The target is a putative tRNA (cytidine(34)-2'-O)-methyltransferase.

Target sequence: MATLNIVMVEPEIPQNTGNVARTCAATGATLHLVGPMGFTIDDKKLKRAGLDYWHLLDIRYYATLSDFFKQNTGDFFYFSTKAPRTHTQVSYPDNSYLVFGKETAGLPEELLQKNPDSVVRIPMLEEARSLNLSNAVAIGVYEALRQWDYPRLTRIGHPRSFTW

Starting nanobody sequence: QVQLQESGGGLVQAGGSLRLSCATSTHLSGGYALAWFRQAPGKEREFVAVLRQRSGRTDYANSVKNRFTISRDNAKNTVYLQMNSLKPEDTAVYYCAAVRIIIVGDSLTLDVNWGQGTQVTVSS

Co-folded model of the target and the binder:
């Protein structure tokens, strides 16, 4: 079974993270949230009971990017408008990690510089600055899924009042 | 405001089987994960199994792998836990839970809805 991982590095807007979580739930992708975040994750009562409900939703969180890389291995693809190739010009193997930066600044350039063959962008008009983070994530997710031919996803719908 | 009601618990001999049911008050959206937990006397509540509704992905605690199966019937708004090869160590109150992510103000948190529990007792 193909495994897809979505990484949000230091996300700043909780609504974008909420929308990404819904995309991950709909597609079976695992969501990785890397701090520090621009919003609160409120799970104190749940942790006191010794239960980790975030894993039930395939959501992981990490204090730092260093902690994330210590716990995760695989093929990493860094989404940035500064990239020298499009997100469709790479192949996404099993256990790929699609890595997205914060809303205001994207990913740190030193991370991009250390990984030049794995940096990709979504094509946009020249005058456009960037896409909303949750939209960019959805586009990246569905390119990986397209390459995998949408494993275990419903591909055909049925109207109520007629047959196709 | 999801309401959950477990049923199907009881007394069973070791090696036997039971099927637990969890009825939900309404059709749950795909944003929920549906899970079973259990709590033995004097112990903390522990994870048993989860079914993620949109993806269909399931996971199990190591202690129940290959013996327990979580499933659902969408037409009946019901989640099941099929428990086979039961052991005395499986004796516990079993709880159904529905979990989703929500945003409250500027915080990302979880909405966890619990059932009341059903007793399973496995005699040796």
């Amino acid at each position: 079974m193909a495994t897809l991982n979505i990484v949000m590095v230091e996300p700043e807007i909780p609504q974008n993270t909420g929308n990404v979580a819904r995309t991950c739930a709909a597609t079976g992708a695992t969501l990785h949230l890397v701090g520090p975040m621009g919003f609160t994750i409120d799970d104190k009562k749940l942790k006191r009971a010794g239960l980790d409900y975030w894993h039930l939703l395939d959501i992981r969180y990490y204090a730092t990017l260093s902690d994330f890389f210590k716990q995760n291995t695989g093929d990493f693809f860094y989404f940035s408008t500064k990239a020298p190739r499009t997100h469709t010009q790479v192949s996404y193997p099993d256990n790929s990690y699609l890595v997205f930066g914060k809303e205001t600044a994207g990913l740190p350039e030193e991370l991009l510089q250390k990984n030049p063959d794995s940096v990709v962008r979504i094509p946009m008009l020249e005058e456009a600055r960037s896409l909303n983070l949750s939209n960019a994530v959805a586009i990246g997710v569905y390119e990986a899924l397209r390459q995998w031919d949408y494993p275990r996803l419903t591909r055909i719908g049925h109207p109520r009042s007629f047959t196709w | 405001q999801v309401q959950l009601q477990e049923s199907g618990g009881g007394l069973v001999q070791a090696g036997g089987s039971l099927r637990l049911s969890c009825a939900t008050s309404t059709h749950l959206s795909g944003g929920y994960a549906l899970a079973w937990f259990r709590q033995a006397p004097g112990k903390e509540r522990e994870f048993v199994a989860v079914l993620r509704q949109r993806s269909g992905r399931t996971d199990y605690a190591n202690s129940v792998k290959n013996r327990f199966t979580i499933s659902r019937d969408n037409a009946k708004n019901t989640v099941y836990l099929q428990m086979n090869s039961l052991k005395p160590e499986d004796t516990a109150v079993y709880y159904c839970a529905a979990v989703r992510i929500i945003i409250v103000g500027d915080s990302l948190t979880l909405d966890v809805n619990w059932g009341q529990g059903t007793q399973v007792t496995v005699s040796s």

All structures and binding effects described here are computed predictions rather than measurements.

The first variant, R57V, replaces a CDR2 arginine that forms a salt bridge with target D58 (residues are numbered sequentially along each chain). Its predicted effect is to impair binding, and the starting design is retained. The valine finds no stable partner, which suggests that the charge pairing it removes is useful.

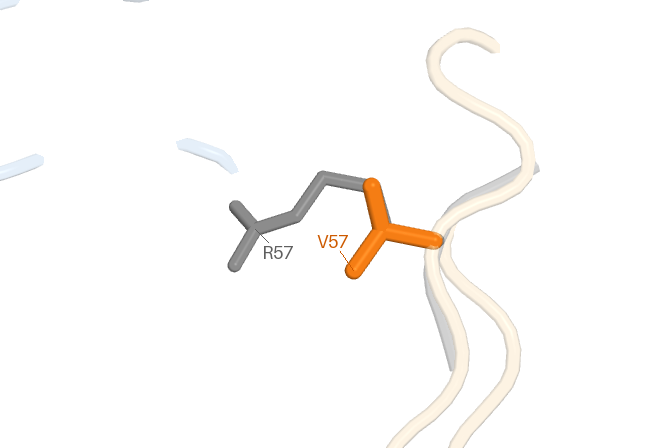
R57V, with the old binder laid onto the new pose, the old side chain gray and the new one orange; target residues, blue in close-ups, are too distant to be drawn here. The close-ups each come from a single predicted structure, whose polar contacts are dashed; only those that persist from model to model count as bonds in the text.

I101L/D106S alters CDR3, where I101 rests against target A21 and W54, and D106 shares a backbone hydrogen bond with target T40. With both substitutions, the binder is expected to grip more tightly than the starting design, and both are carried forward. L101 keeps the W54 contact, S106 only grazes target P14, F39 and T40, and binder S107 now packs against T40. These contacts do not readily explain the gain, and neither substitution can be credited alone.

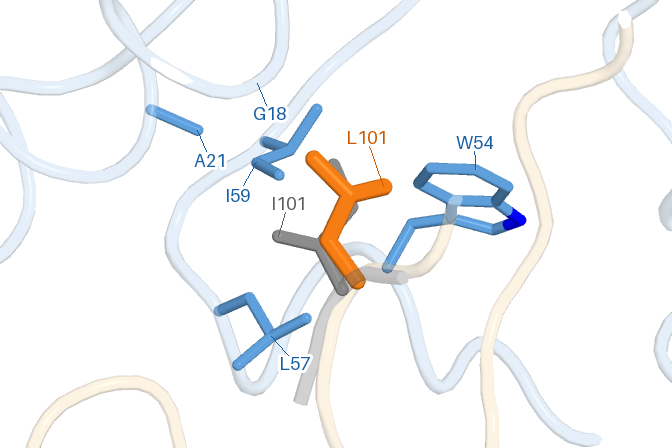
I101L, shown with target G18, A21, W54, L57 and I59.

In R57Q/L108P, the outgoing arginine pairs with target D58 and bonds to the backbone of target G28. Binder L108 lies against target P14, T17 and F39, while its main chain bonds to those of T40 and D42. The pair likely disfavors complex formation strongly and is dropped. No reliable binding pose emerges. Proline lacks the amide hydrogen used in backbone pairing and glutamine cannot form a salt bridge, so both may contribute.

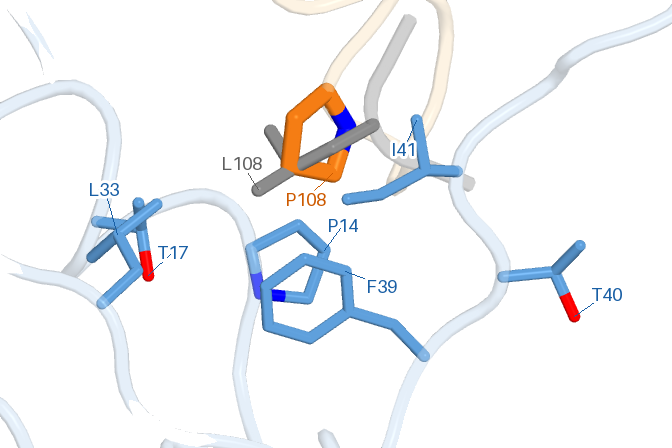
L108P, shown with target P14, T17, L33, F39, T40 and I41.

V99L/I103L changes CDR3 residues that touch target L57 and Q15, respectively. The predicted result is weaker binding, and the variant is set aside. L99 shifts to target Y53 and L56, L103 adds target P14, and binder L110 reaches L57, but binder A33 loses L56. The larger residue at 99 may crowd this patch, although its effect is not isolated.

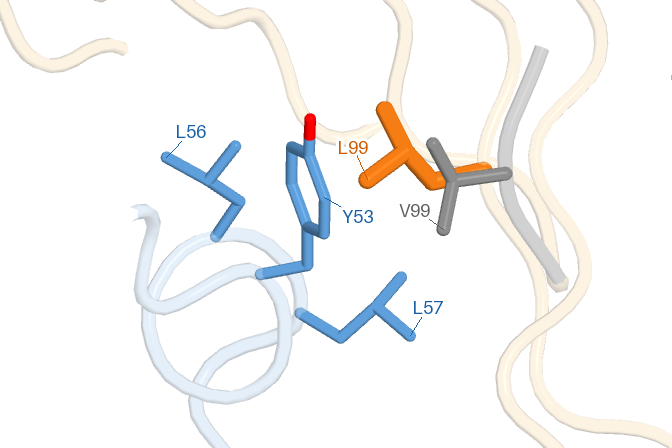
V99L beside target Y53, L56 and L57.

L108W/L110I replaces both the leucine lying against target P14, T17 and F39 and the one against target L46, Y53 and W54. The binder is predicted to hold far more loosely than the best design so far, and the pair is rejected. The complex cannot be modelled with confidence. One plausible cause is that tryptophan is too bulky to fit while the backbone stays paired with target T40 and D42.

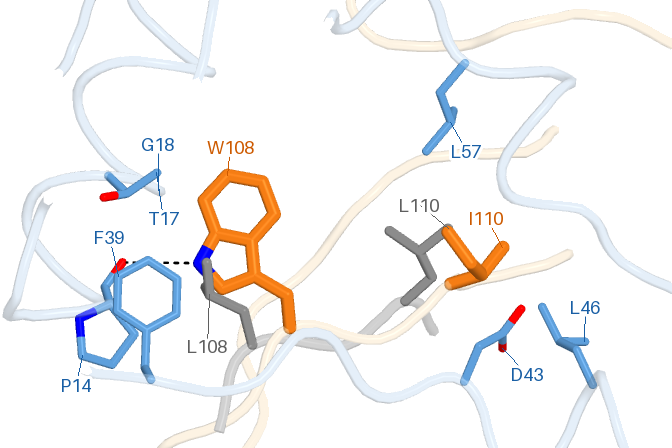
L108W/L110I among target P14, T17, G18, F39, D43, L46 and L57.

R52P removes a CDR2 arginine that bonds to the backbone of target L56 and lies against target D58 in a salt bridge. It likely disfavors association and is not kept. Proline merely brushes L56. Binder Q53 gains target A25, but binder R57 loses target G28 and D58, and binder V99 loses target L57. The spread of these losses suggests that the loop shifts, whether through loss of the arginine or through proline's backbone constraint.

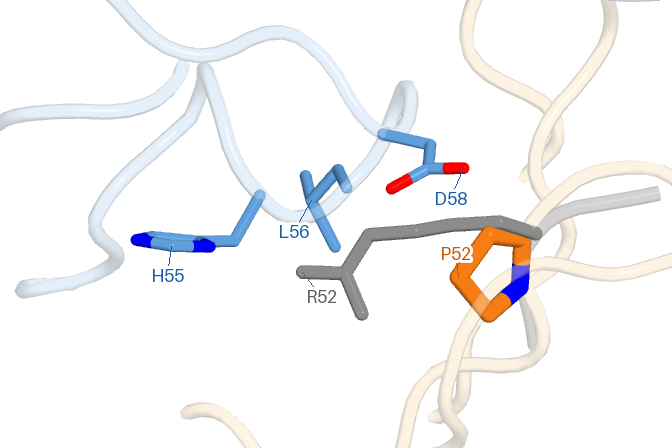
R52P, with the old binder laid onto the new pose, near target H55, L56 and D58.

G31D places an acid in CDR1, where the glycine makes only glancing contact with target L57. Predicted binding improves, and this becomes the best design so far. D31 forms a salt bridge with target R22, and binder R52 gains packing against target L56. Because the substitution is made alone, the gain belongs to it, most plausibly through the new charge pair.

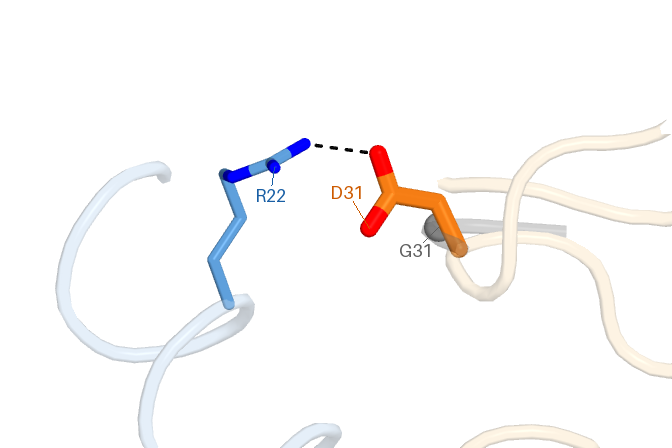
G31D beside target R22.

R54G/G105K/L110I spans CDR2 and CDR3. Binder R54 touches target A25 and A26 but sits near the like-charged target R22, G105 skims target Q15, and L110 rests on target Y53 and W54. Once these substitutions are made, a tighter grip is expected, and all three are carried forward. G54 scarcely meets A25, and K105 has no lasting contact. I110 keeps both aromatic partners, adds target L57 and makes a backbone hydrogen bond to target K45, while binder T109 loses its packing against target D42. Relief of repulsion and a better fit at 110 are both credible causes. That I110 is accommodated here also points to tryptophan as the main liability in L108W/L110I.

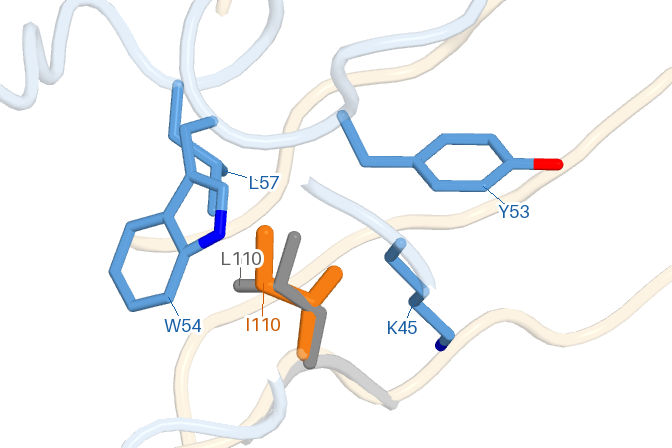
L110I, shown with target K45, Y53, W54 and L57.

I103V/T109G shortens an isoleucine that contacts target P14 and Q15 and removes a threonine that hydrogen-bonds to target D42. Complex formation is likely about unchanged, so the pair is not adopted. V103 retains the same partners, whereas G109 hardly reaches D42. Binder L101 gains target I59 and binder I110 loses target L57. The threonine's bond thus appears either dispensable or compensated.

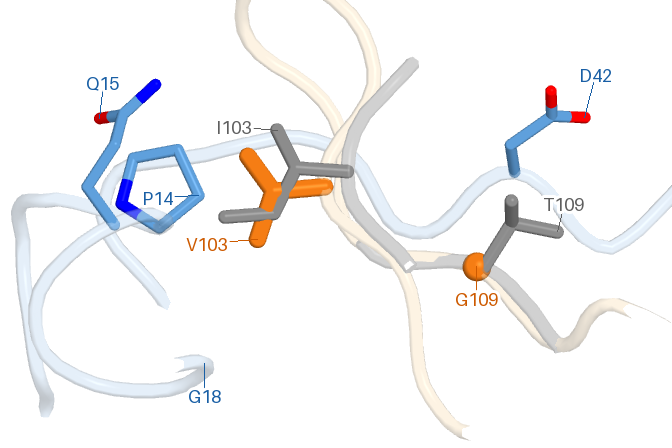
I103V/T109G, shown with target P14, Q15, G18 and D42.

R100V/T109V replaces a CDR3 arginine close to target R22, together with the threonine bonded to target D42. The prediction is essentially neutral, and the best design so far stands. V100 and V109 make only marginal contact with target L57 and D42, respectively. Reduced repulsion may offset the lost hydrogen bond, or neither may matter much.

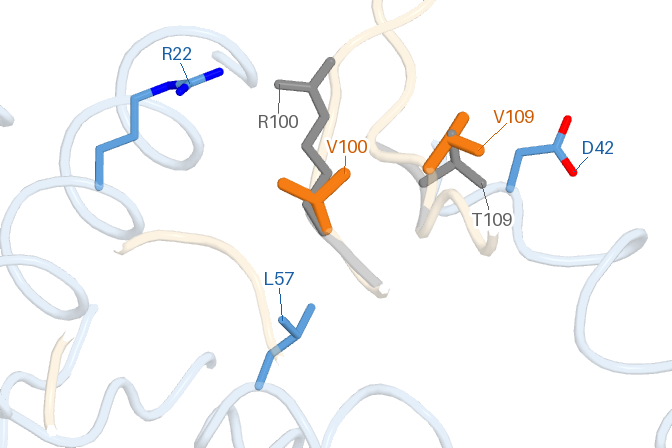
R100V/T109V near target R22, D42 and L57.

In R57G/L108I/I110R, the outgoing R57 engages target G28 and D58, L108 contacts target T17, F39 and W54, and I110 contacts target K45, Y53, W54 and L57. The computed grip is far looser than that of the best design so far, and the variant is discarded. G57 has no steady partner, and I108 keeps the backbone bonds but trades W54 for target P14. R110 forms salt bridges with target D43 and D52, lies along target L46, Y53 and W54, and bonds to the Y53 backbone. Binder S107 and T109 also gain hydrogen bonds. These additions may fail to repay the loss of R57 and the cost of stripping water from a charge in a hydrophobic patch.

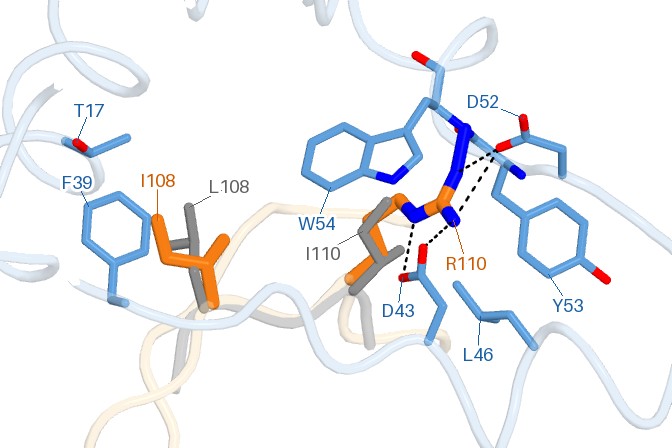
L108I/I110R among target T17, F39, D43, L46, D52, Y53 and W54.

V104S changes a CDR3 valine with no persistent target contact. It likely leaves complex formation much as it was and is not retained. S104 makes a backbone hydrogen bond to target Q15, binder I103 reaches target G18, and binder S106 pairs with the backbone of target T40, while binder I110 loses target L57. The new hydrogen bonds may do little more than replace bonds to water.

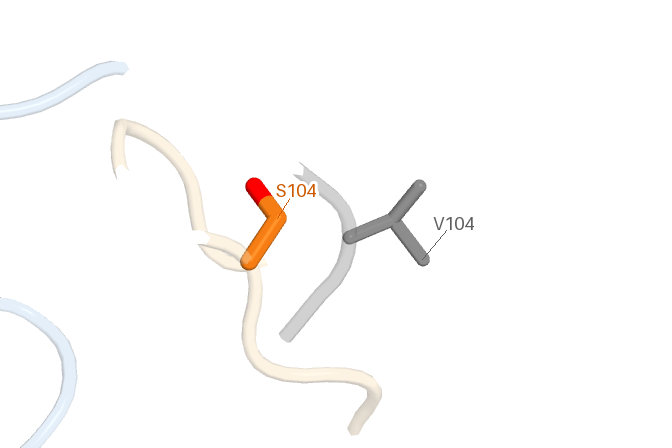
V104S, with no target residue close enough to be drawn.

A33P replaces a CDR1 alanine that sits against target L56. Binding is predicted to suffer, so alanine stays. Proline contacts target L57 instead, and binder S107 exchanges packing for a hydrogen bond at target T40. As in V99L/I103L, a poorer outcome accompanies separation of position 33 from L56, suggesting that this small contact matters, though proline may also strain the backbone.

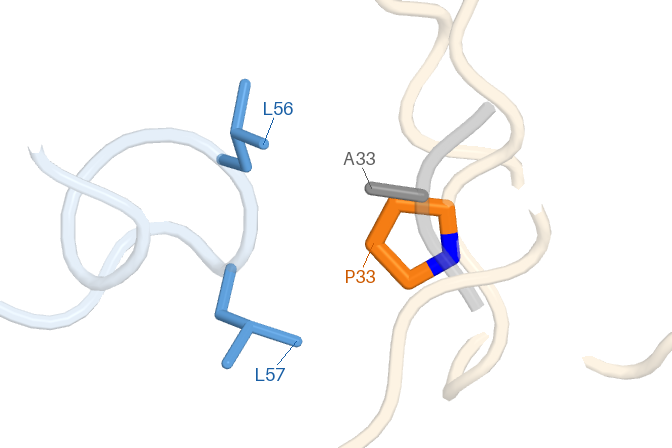
A33P beside target L56 and L57.

Y32H/L108R changes a CDR1 tyrosine that grazes target L57 and the leucine seated against target T17, F39 and W54. The binder is expected to hold much more weakly, and neither substitution is kept. No dependable pose is available for reading contacts. A long, charged side chain probably suits the leucine's largely nonpolar site poorly. Every variant that replaces L108 fares far worse, although each also carries another change.

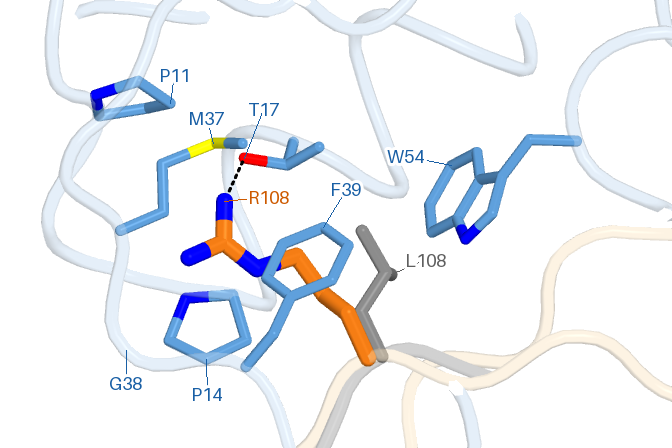
L108R among target P11, P14, T17, M37, G38, F39 and W54.

G54L/I103V/D111E alters a glycine just touching target A25, the isoleucine against target P14 and Q15, and an aspartate without a stable partner. The combination likely disfavors complex formation and is dropped. L54 packs against target A25 and A26, V103 keeps its partners, and E111 brushes target K45. The contacts offer no clear explanation, but since I103V appeared earlier in a neutral variant, the bulk at 54 or the longer acid at 111 is more suspect.

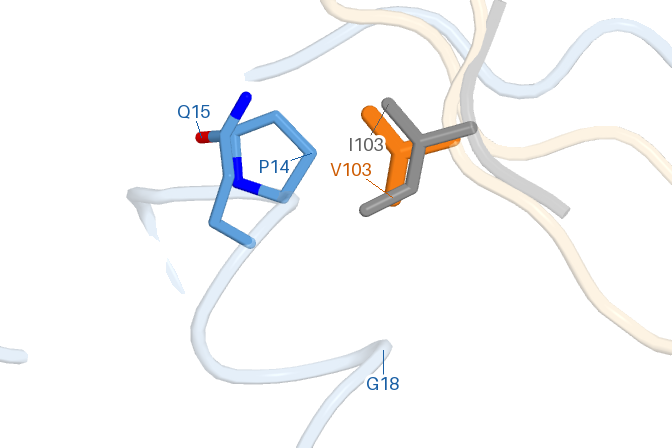
I103V beside target P14, Q15 and G18.

The best design overall carries G31D/R54G/I101L/G105K/D106S/L110I. Its interface is modelled with confidence, and it is predicted to bind far better than the starting nanobody.

Final sequence: QVQLQESGGGLVQAGGSLRLSCATSTHLSGDYALAWFRQAPGKEREFVAVLRQGSGRTDYANSVKNRFTISRDNAKNTVYLQMNSLKPEDTAVYYCAAVRLIIVKSSLTIDVNWGQGTQVTVSS

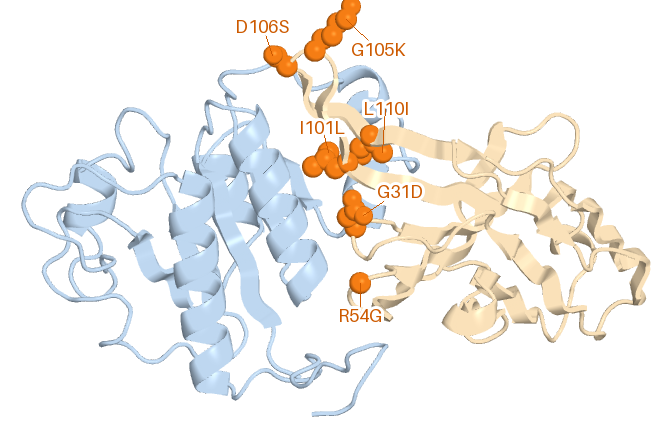
The final complex, with the target pale blue, the binder pale orange and the side chains that differ from the start as orange spheres.

The predictions favor a binder that covers the target's Y53, W54, L56 and L57 with nonpolar side chains. Binder A33, V50, V99, L101, I110 and V112 supply these, along with the framework aromatics F37, F47 and W114. Leucine is preferred at binder 108, where it fits against target T17, F39 and W54 while its backbone pairs with T40 and D42. Around this core, complementary charges are favored: arginines at binder 52 and 57 for target D58, and aspartate at binder 31 for target R22. Glycine at binder 54 belongs to the best design, though its contribution is never isolated, and positions 100, 104 and 109 appear more permissive.

The same predictions argue against proline at binder 33 or 52 and against removing R57. Less directly, they argue against replacing L108, enlarging V99 or placing arginine at 110. Added contacts are not in themselves a sign of better predicted binding, particularly when they come at the expense of the hydrophobic core or the charge pairs around it.